We began with an 85-residue minibinder that lay against a type III secretion system chaperone from Paraburkholderia, mainly through its third and fourth helices. Every structure and binding effect here was computed rather than measured, and could be mistaken.

The target: MTDLLKACPGLALWLERRQLWRSMWQPENELELQIAARSSLHVRLGAQRVVVRSPLAPLPQNVTSRSQLLREALTRAGALLGETSGGLAVDPARQQLWWQDTWALNASEPEVDAALAAFLDTAQTLGDVLPR

The starting design: MSEEDKEIDRRLREGVKSGKVSIIELAKQLLGEIQEMPKSQRRKSLAYLAELLAELAKSSDELERIAILFGRFIAEKDGKDAFFS

Co-folded model of the target and the binder:
């Protein structure tokens, strides 16, 4: 999906500078990157916006554990909504809790760099404090 | 606490107590009203609503549906859907 990433030159340059450019196994419009030992970044190109997600925690099957995780995540994500552009997301198909953010397709490389740095820092902090 | 946040608090707590509409339906109504607020207020009121819903939801199903609803709302930034499948 090299053509879709050309619609986002700032993101493309950001990836190139970090030698993270590999998309051969991506479903259409989706890219998965391993950023650090336990951190991954999922990038999708929407019609008008780049959407990024980083995994926070799997959703437990146990009802009590699931309620505990979701309540804690909503409380912590709620506290952050006034301070960040990101938000909590749930993927029922993958049974996964995500941290998610978006920005304009035409964001410049410096804008992407700043947004991803803040995004990944928040995702790591939330992931570290949520129950497993 | 703003007057808008106080009204959100009152309506949500009274609505959940009455049981006439589900907490999910209340959340949808309040999110719709937050979207009509000035931009400077939206994120603050959204943060308050999220905390209240986390307090008041009673089941994992309700919590999961609330989180899905908020994820869709946040992904739009100004009301458009962008969603990982």
């Amino acid at each position: 999906m090299t053509d879709l990433l050309k619609a986002c030159p700032g993101l493309a340059l950001w990836l190139e500078r970090r030698q993270l450019w590999r998309s051969m196994w991506q479903p259409e419009n989706e890219l998965e990157l391993q950023i650090a030992a336990r951190s991954s970044l999922h990038v999708r190109l929407g019609a008008q916006r780049v959407v990024v997600r980083s995994p926070l925690a799997p959703l437990p099957q146990n009802v009590t554990s699931r309620s505990q995780l979701l309540r804690e995540a909503l409380t912590r994500a709620g506290a952050l909504l006034g301070e960040t552009s990101g938000g909590l997301a749930v993927d029922p198909a993958r049974q996964q809790l995500w941290w998610q953010d978006t920005w304009a397709l035409n964001a410049s490389e410096p804008e992407v760099d700043a947004a991803l740095a803040a995004f990944l820092d928040t995702a790591q902090t939330l992931g570290d404090v949520l129950p497993r | 606490m703003s007057e808008e946040d106080k009204e959100i608090d009152r309506r949500l707590r009274e609505g959940v107590k009455s049981g006439k509409v589900s907490i999910i339906e209340l959340a949808k109504q309040l999110l719709g009203e937050i979207q009509e607020m000035p931009k400077s207020q939206r994120r603050k009121s959204l943060a308050y609503l999220a905390e209240l819903l986390a307090e008041l939801a009673k089941s994992s199903d309700e919590l999961e549906r609330i989180a899905i609803l908020f994820g869709r709302f946040i992904a739009e930034k100004d009301g458009k859907d962008a969603f990982f499948s």

The binder's third helix ran past the target's Leu74 and Leu81, with binder Arg43 hydrogen-bonding to the backbone of a target loop. The fourth helix met target Ser67, Leu70 and Val90, and its Glu64 formed a salt bridge with target Arg66. Each variant was compared with the template, the best design up to that point.

Here was the takeaway for glutamate in place of the binder's Leu63: predicted binding deteriorated sharply. From the fourth helix, the leucine had rested against target Ser67, Leu70, Arg71 and Leu74. The variant found no reliable pose, probably because burying a charge among those leucines costs it the water it needs.

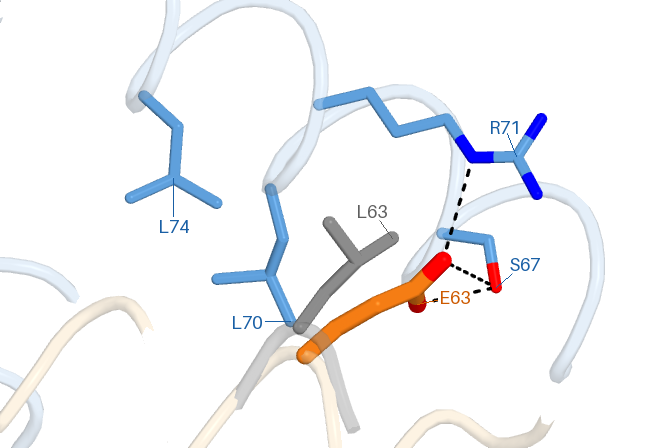
Glutamate in place of Leu63 near target Ser67, Leu70, Arg71 and Leu74, with the old side chain gray, the new one orange and target residues blue. In every panel, a dashed line is a polar contact in that particular model; a bond that most other predictions lack is treated as absent in the text.

For phenylalanine in place of Ala47, on the binder's third helix, the computed call was far worse. The alanine had just brushed target Gly78, Leu81 and Gly82, and with the ring there, no dependable pose emerged. Glycines let a neighbouring helix come close, so there may have been little room to fill.

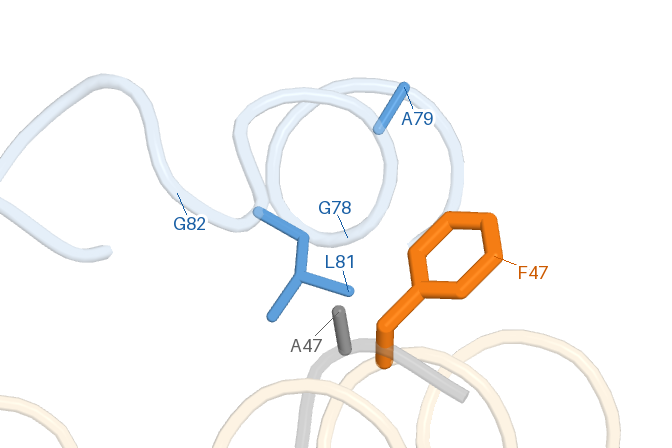
Phenylalanine in place of Ala47, with target Gly78, Ala79, Leu81 and Gly82.

The variant with lysine in place of the binder's Phe70 showed greatly reduced predicted binding. This fourth-helix ring had leaned on target Leu81, and the lysine version could not be placed with confidence. A charged amine was presumably a poor partner for that greasy surface.

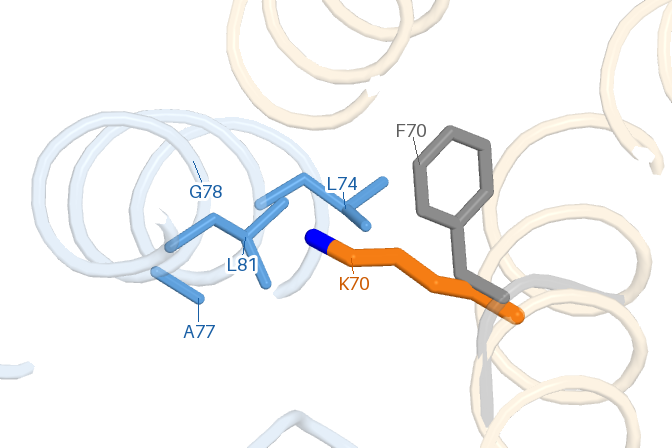
Lysine in place of Phe70, with target Leu74, Ala77, Gly78 and Leu81.

With threonine in place of Ile74, also on the fourth helix, modelled binding held steady. The isoleucine had grazed target Leu81, Ser85 and Gly87, whereas the threonine hydrogen-bonded to target Gln100. Binder Gly71 gained a backbone bond with target Leu88, but binder Arg43 lost its bond to the backbone of target Ser85. Gains and losses may have cancelled, and the template kept isoleucine.

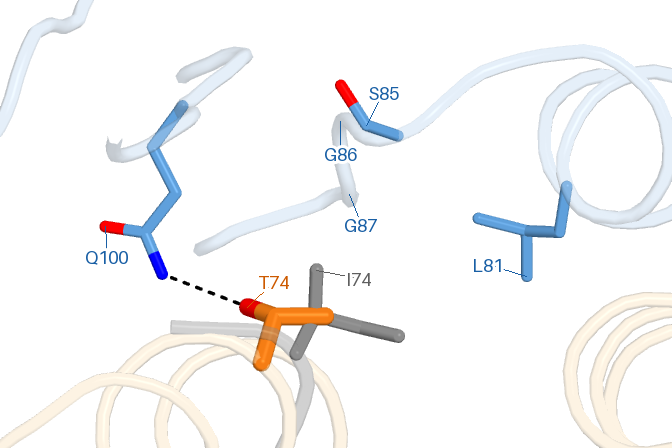
Threonine in place of Ile74, with target Leu81, Ser85, Gly87 and Gln100.

For alanine in place of the binder's Glu51, the predicted call was no real difference. The third-helix glutamate had only skimmed target Thr75, Gly78 and Ala79, and alanine made no lasting contact. The pose shifted, and binder Phe84 came away from target Arg53. The glutamate seemed to contribute little, though it stayed.

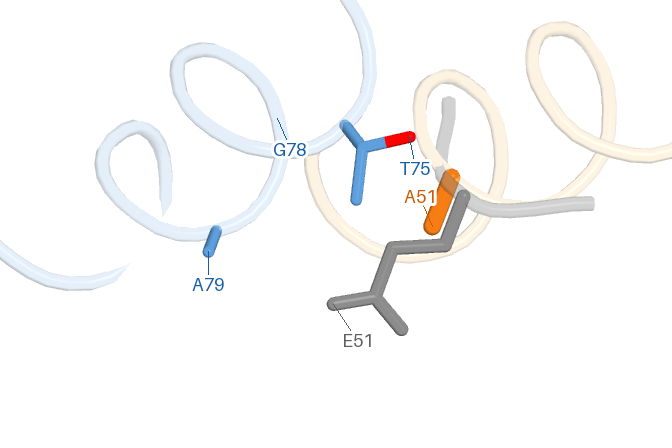
Alanine in place of Glu51, with target Thr75, Gly78 and Ala79.

The variant with proline in place of Leu63 and glutamate in place of Phe83 showed much weaker modelled binding. No credible pose remained. Proline removed the leucine's packing and could have distorted the fourth helix, while Phe83, in the binder's tail, had only lightly touched target Arg44 and Arg53. Proline was the likelier culprit, but the swaps were not separated.

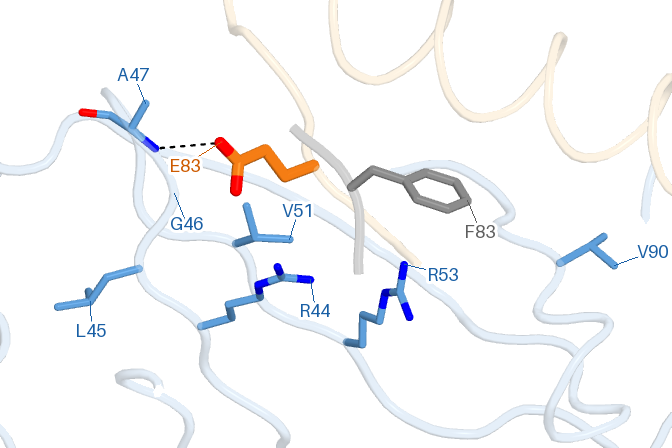
Glutamate in place of Phe83, with target residues including Arg44, Val51 and Arg53.

The takeaway for tyrosine in place of the binder's Ala82 was that predicted binding improved. This tail position had made no steady contact, and the longer side chain just reached target Arg44 and Val51. Meanwhile, the backbone of binder Gly71 lost its hydrogen bond to target Gln100. So light a touch did not fully explain the gain, but this variant became the template.

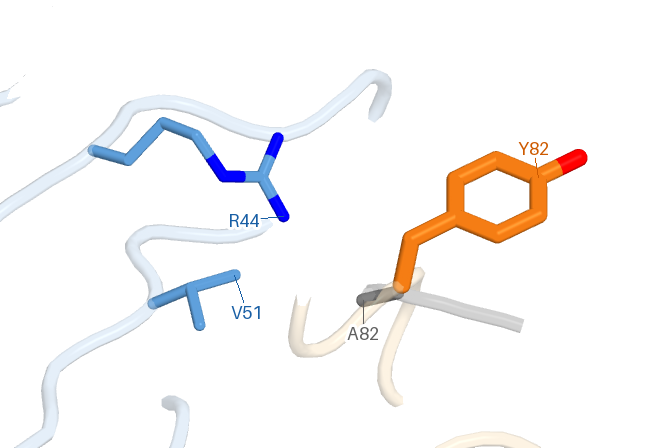
Tyrosine in place of Ala82, with target Arg44 and Val51.

Proline in place of Ser60, early in the binder's fourth helix, drew a computed call of worse. Serine had sat against target Arg66 and Ser67, with its backbone hydrogen-bonded to the latter. Proline kept both neighbours and added target Val63, but that bond disappeared. Proline has no backbone hydrogen to donate, which may account for the setback.

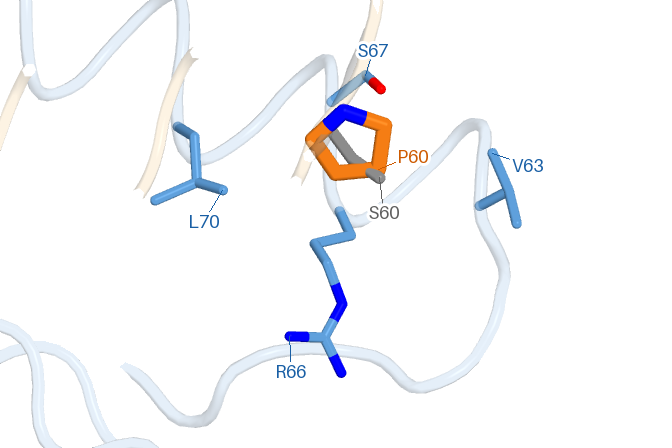
Proline in place of Ser60, with target Val63, Arg66, Ser67 and Leu70.

The variant with tryptophan in place of Ala67 and glutamine in place of Lys80 showed reduced predicted binding. On the fourth helix, alanine had lightly met target Leu74, Leu88 and Val90. Tryptophan pressed against these and their neighbours and hydrogen-bonded to the backbone of target Leu70, while binder Glu64 lost contact with target Val90.

In the binder's tail, glutamine still touched target Thr102 but gave up the lysine's salt bridge to target Asp101, its packing on Arg49 and its bond to the Ser85 backbone. Either crowding or those lost contacts could have been responsible.

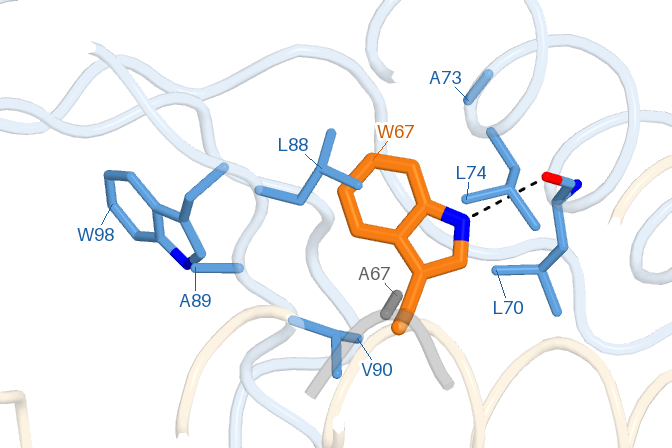
Tryptophan in place of Ala67, with target residues including Leu70, Leu74, Leu88 and Val90.

With isoleucine in place of the binder's Leu46, expected binding deteriorated steeply. Both side chains merely brushed target Leu81 from the third helix, and binder Glu64 again lost its contact with target Val90. The contacts hardly explained so large a drop. Perhaps isoleucine, which branches next to the backbone, disturbed the binder's own packing.

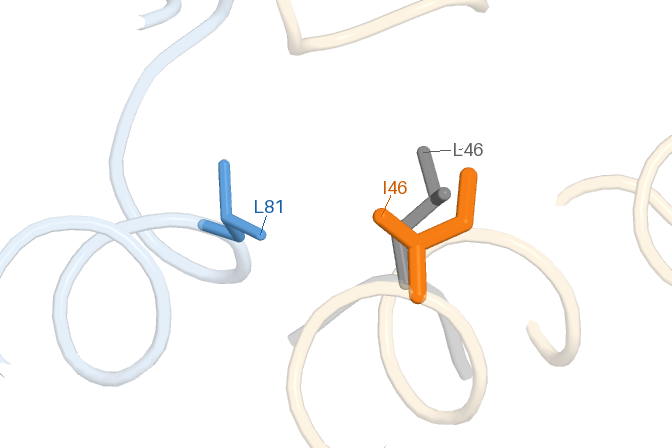
Isoleucine in place of Leu46, with target Leu81.

For leucine in place of Phe70 together with arginine in place of Phe84, the modelled call was better. Binder position 70 traded packing on target Leu81 for a light touch on target Leu74, staying hydrophobic as the earlier lysine had not. In the tail, Phe84 had rested on target Arg53, Ala89 and Trp98, whereas arginine only grazed target Gln48.

Elsewhere, binder Ala67 settled against target Leu74, and binder Lys77 came near the like-charged target Arg49. The helices may have seated better, but neither swap could be credited alone. Both entered the template.

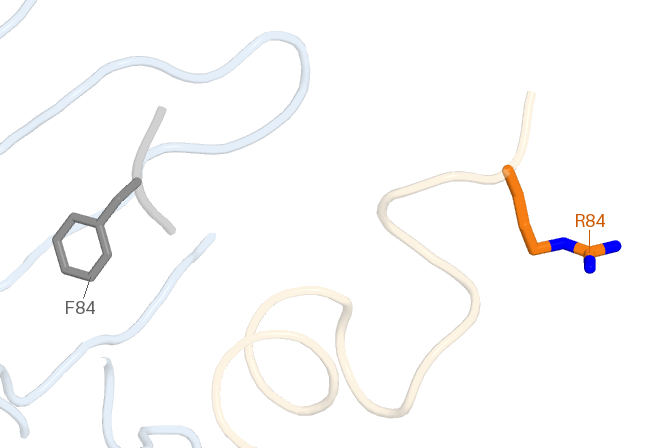
Arginine in place of Phe84, with the old binder laid onto the new pose and no target residue close enough to draw.

The variant with histidine in place of Leu63 and alanine in place of Ile74 showed a large loss of predicted binding. In this template, the leucine lay against target Ser67, Leu70 and Arg71, and the isoleucine against target Leu81 and Gly87. Without them, no trustworthy pose appeared. A polar ring at binder position 63 was a plausible cause, though shrinking the isoleucine may also have mattered.

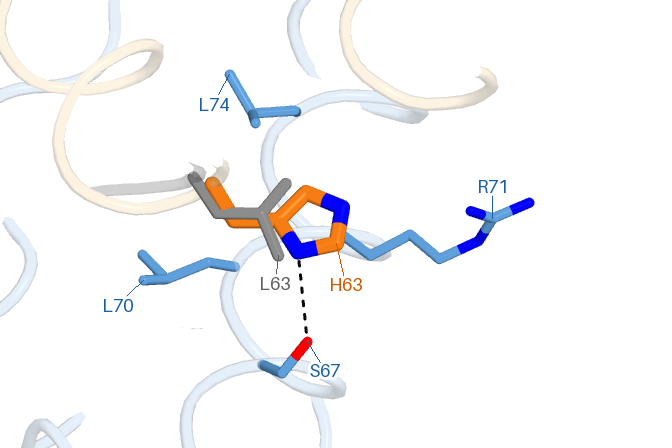
Histidine in place of Leu63, with target Ser67, Leu70, Arg71 and Leu74.

For glutamine in place of the binder's Ala50, the takeaway was improved computed binding. From the third helix, alanine had scarcely reached target Gly78 and Leu81. Glutamine lay along both, extended to target Leu74 and hydrogen-bonded to that residue's backbone. Its slender chain seemed to fill the gap while its amide found a partner, and the swap joined the template.

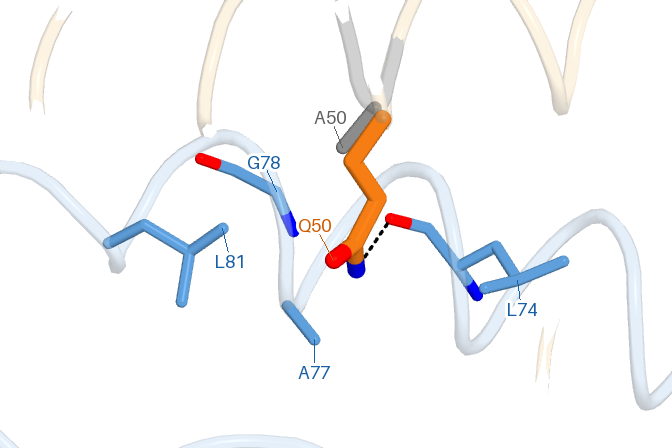
Glutamine in place of Ala50, with target Leu74, Ala77, Gly78 and Leu81.

Asparagine in place of Arg43, paired with isoleucine in place of Gln50, drew a predicted call of much worse. The arginine had hydrogen-bonded to the backbone of target Leu81, Thr84, Ser85 and Gly86, but the shorter asparagine only skimmed target Leu81 and Gly82. Isoleucine still met target Leu74 and Gly78, yet could not supply the glutamine's hydrogen bond.

Binder Glu51 and Ala67 also lost packing, although binder Gly71 regained its bond to target Gln100. Losing the third helix's polar anchors probably hurt, but the blame could not be divided.

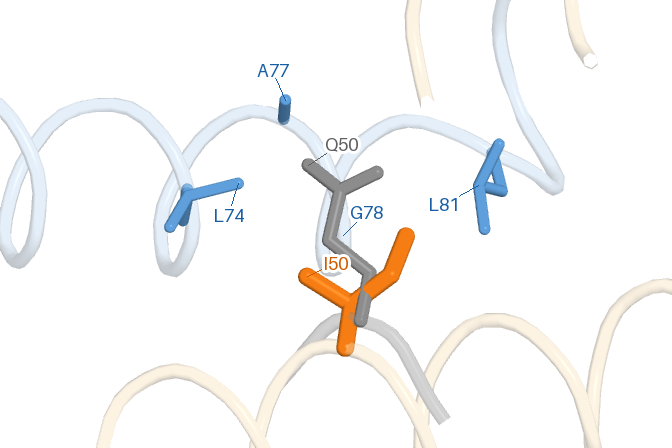
Isoleucine in place of Gln50, with target Leu74, Ala77, Gly78 and Leu81.

The variant with asparagine in place of the binder's Asp78 showed essentially unchanged modelled binding. This loop aspartate had only grazed target Arg49, and asparagine made no steady contact. Binder Arg43 also let go of target Ser85 and Gly86, suggesting that it did not need every partner. The template kept aspartate.

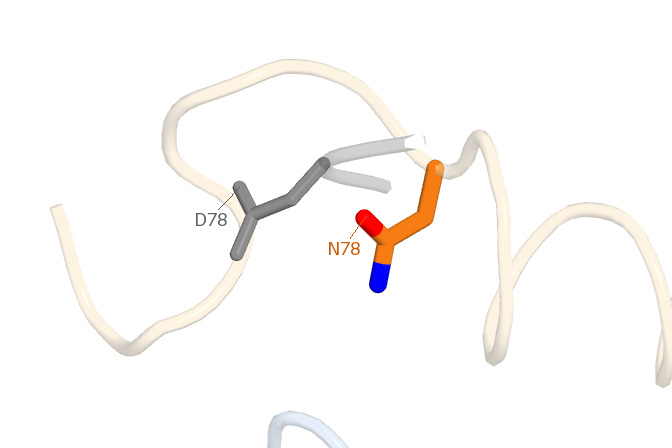
Asparagine in place of Asp78, with the old binder laid onto the new pose and no target residue near enough to show.

With serine in place of the binder's Lys80, predicted binding held steady. In this template the lysine no longer had a lasting target contact, and serine made none either, which probably explained the indifference. Binder Ala67 exchanged target Leu74 for Val90, Gly71 bonded to target Gln100, and Lys77 moved away from target Arg49. The swap was not retained.

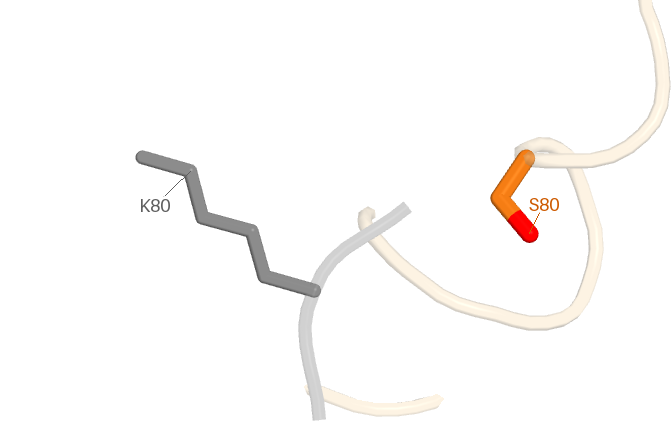
Serine in place of Lys80, with the old binder laid onto the new pose and no target residue within drawing range.

The best design therefore carried Gln50, Leu70, Tyr82 and Arg84. Its predicted binding was far better than that of the start, and its interface was modelled with confidence.

Its sequence: MSEEDKEIDRRLREGVKSGKVSIIELAKQLLGEIQEMPKSQRRKSLAYLQELLAELAKSSDELERIAILLGRFIAEKDGKDYFRS

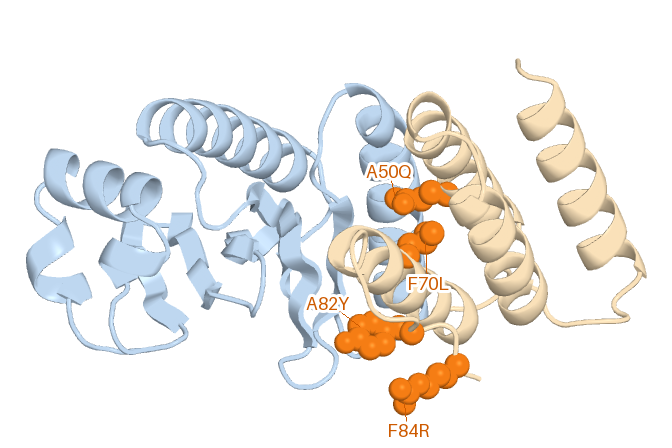
The whole final complex, with the target pale blue, the binder pale orange and side chains that differ from the start as orange spheres.

So what did this target want? The predictions favored hydrophobic side chains against its helical surface, with leucine at binder position 63 and leucine or phenylalanine at 70. They favored a small Ala47 facing the target's glycines, and leucine over isoleucine at 46. Around that packing sat hydrogen bonds from binder Gln50 and Ser60, apparently supported by Arg43's grip on the target backbone and Glu64's salt bridge. In the tail, tyrosine at 82 was preferred for unclear reasons, while positions 78 and 80 tolerated the polar swaps tried alone.

The predictions argued against charge at binder positions 63 and 70, a bulky ring at 47 and proline at 60. Above all, they favored side chains that fitted the available space, since added contacts did not by themselves bring better modelled binding.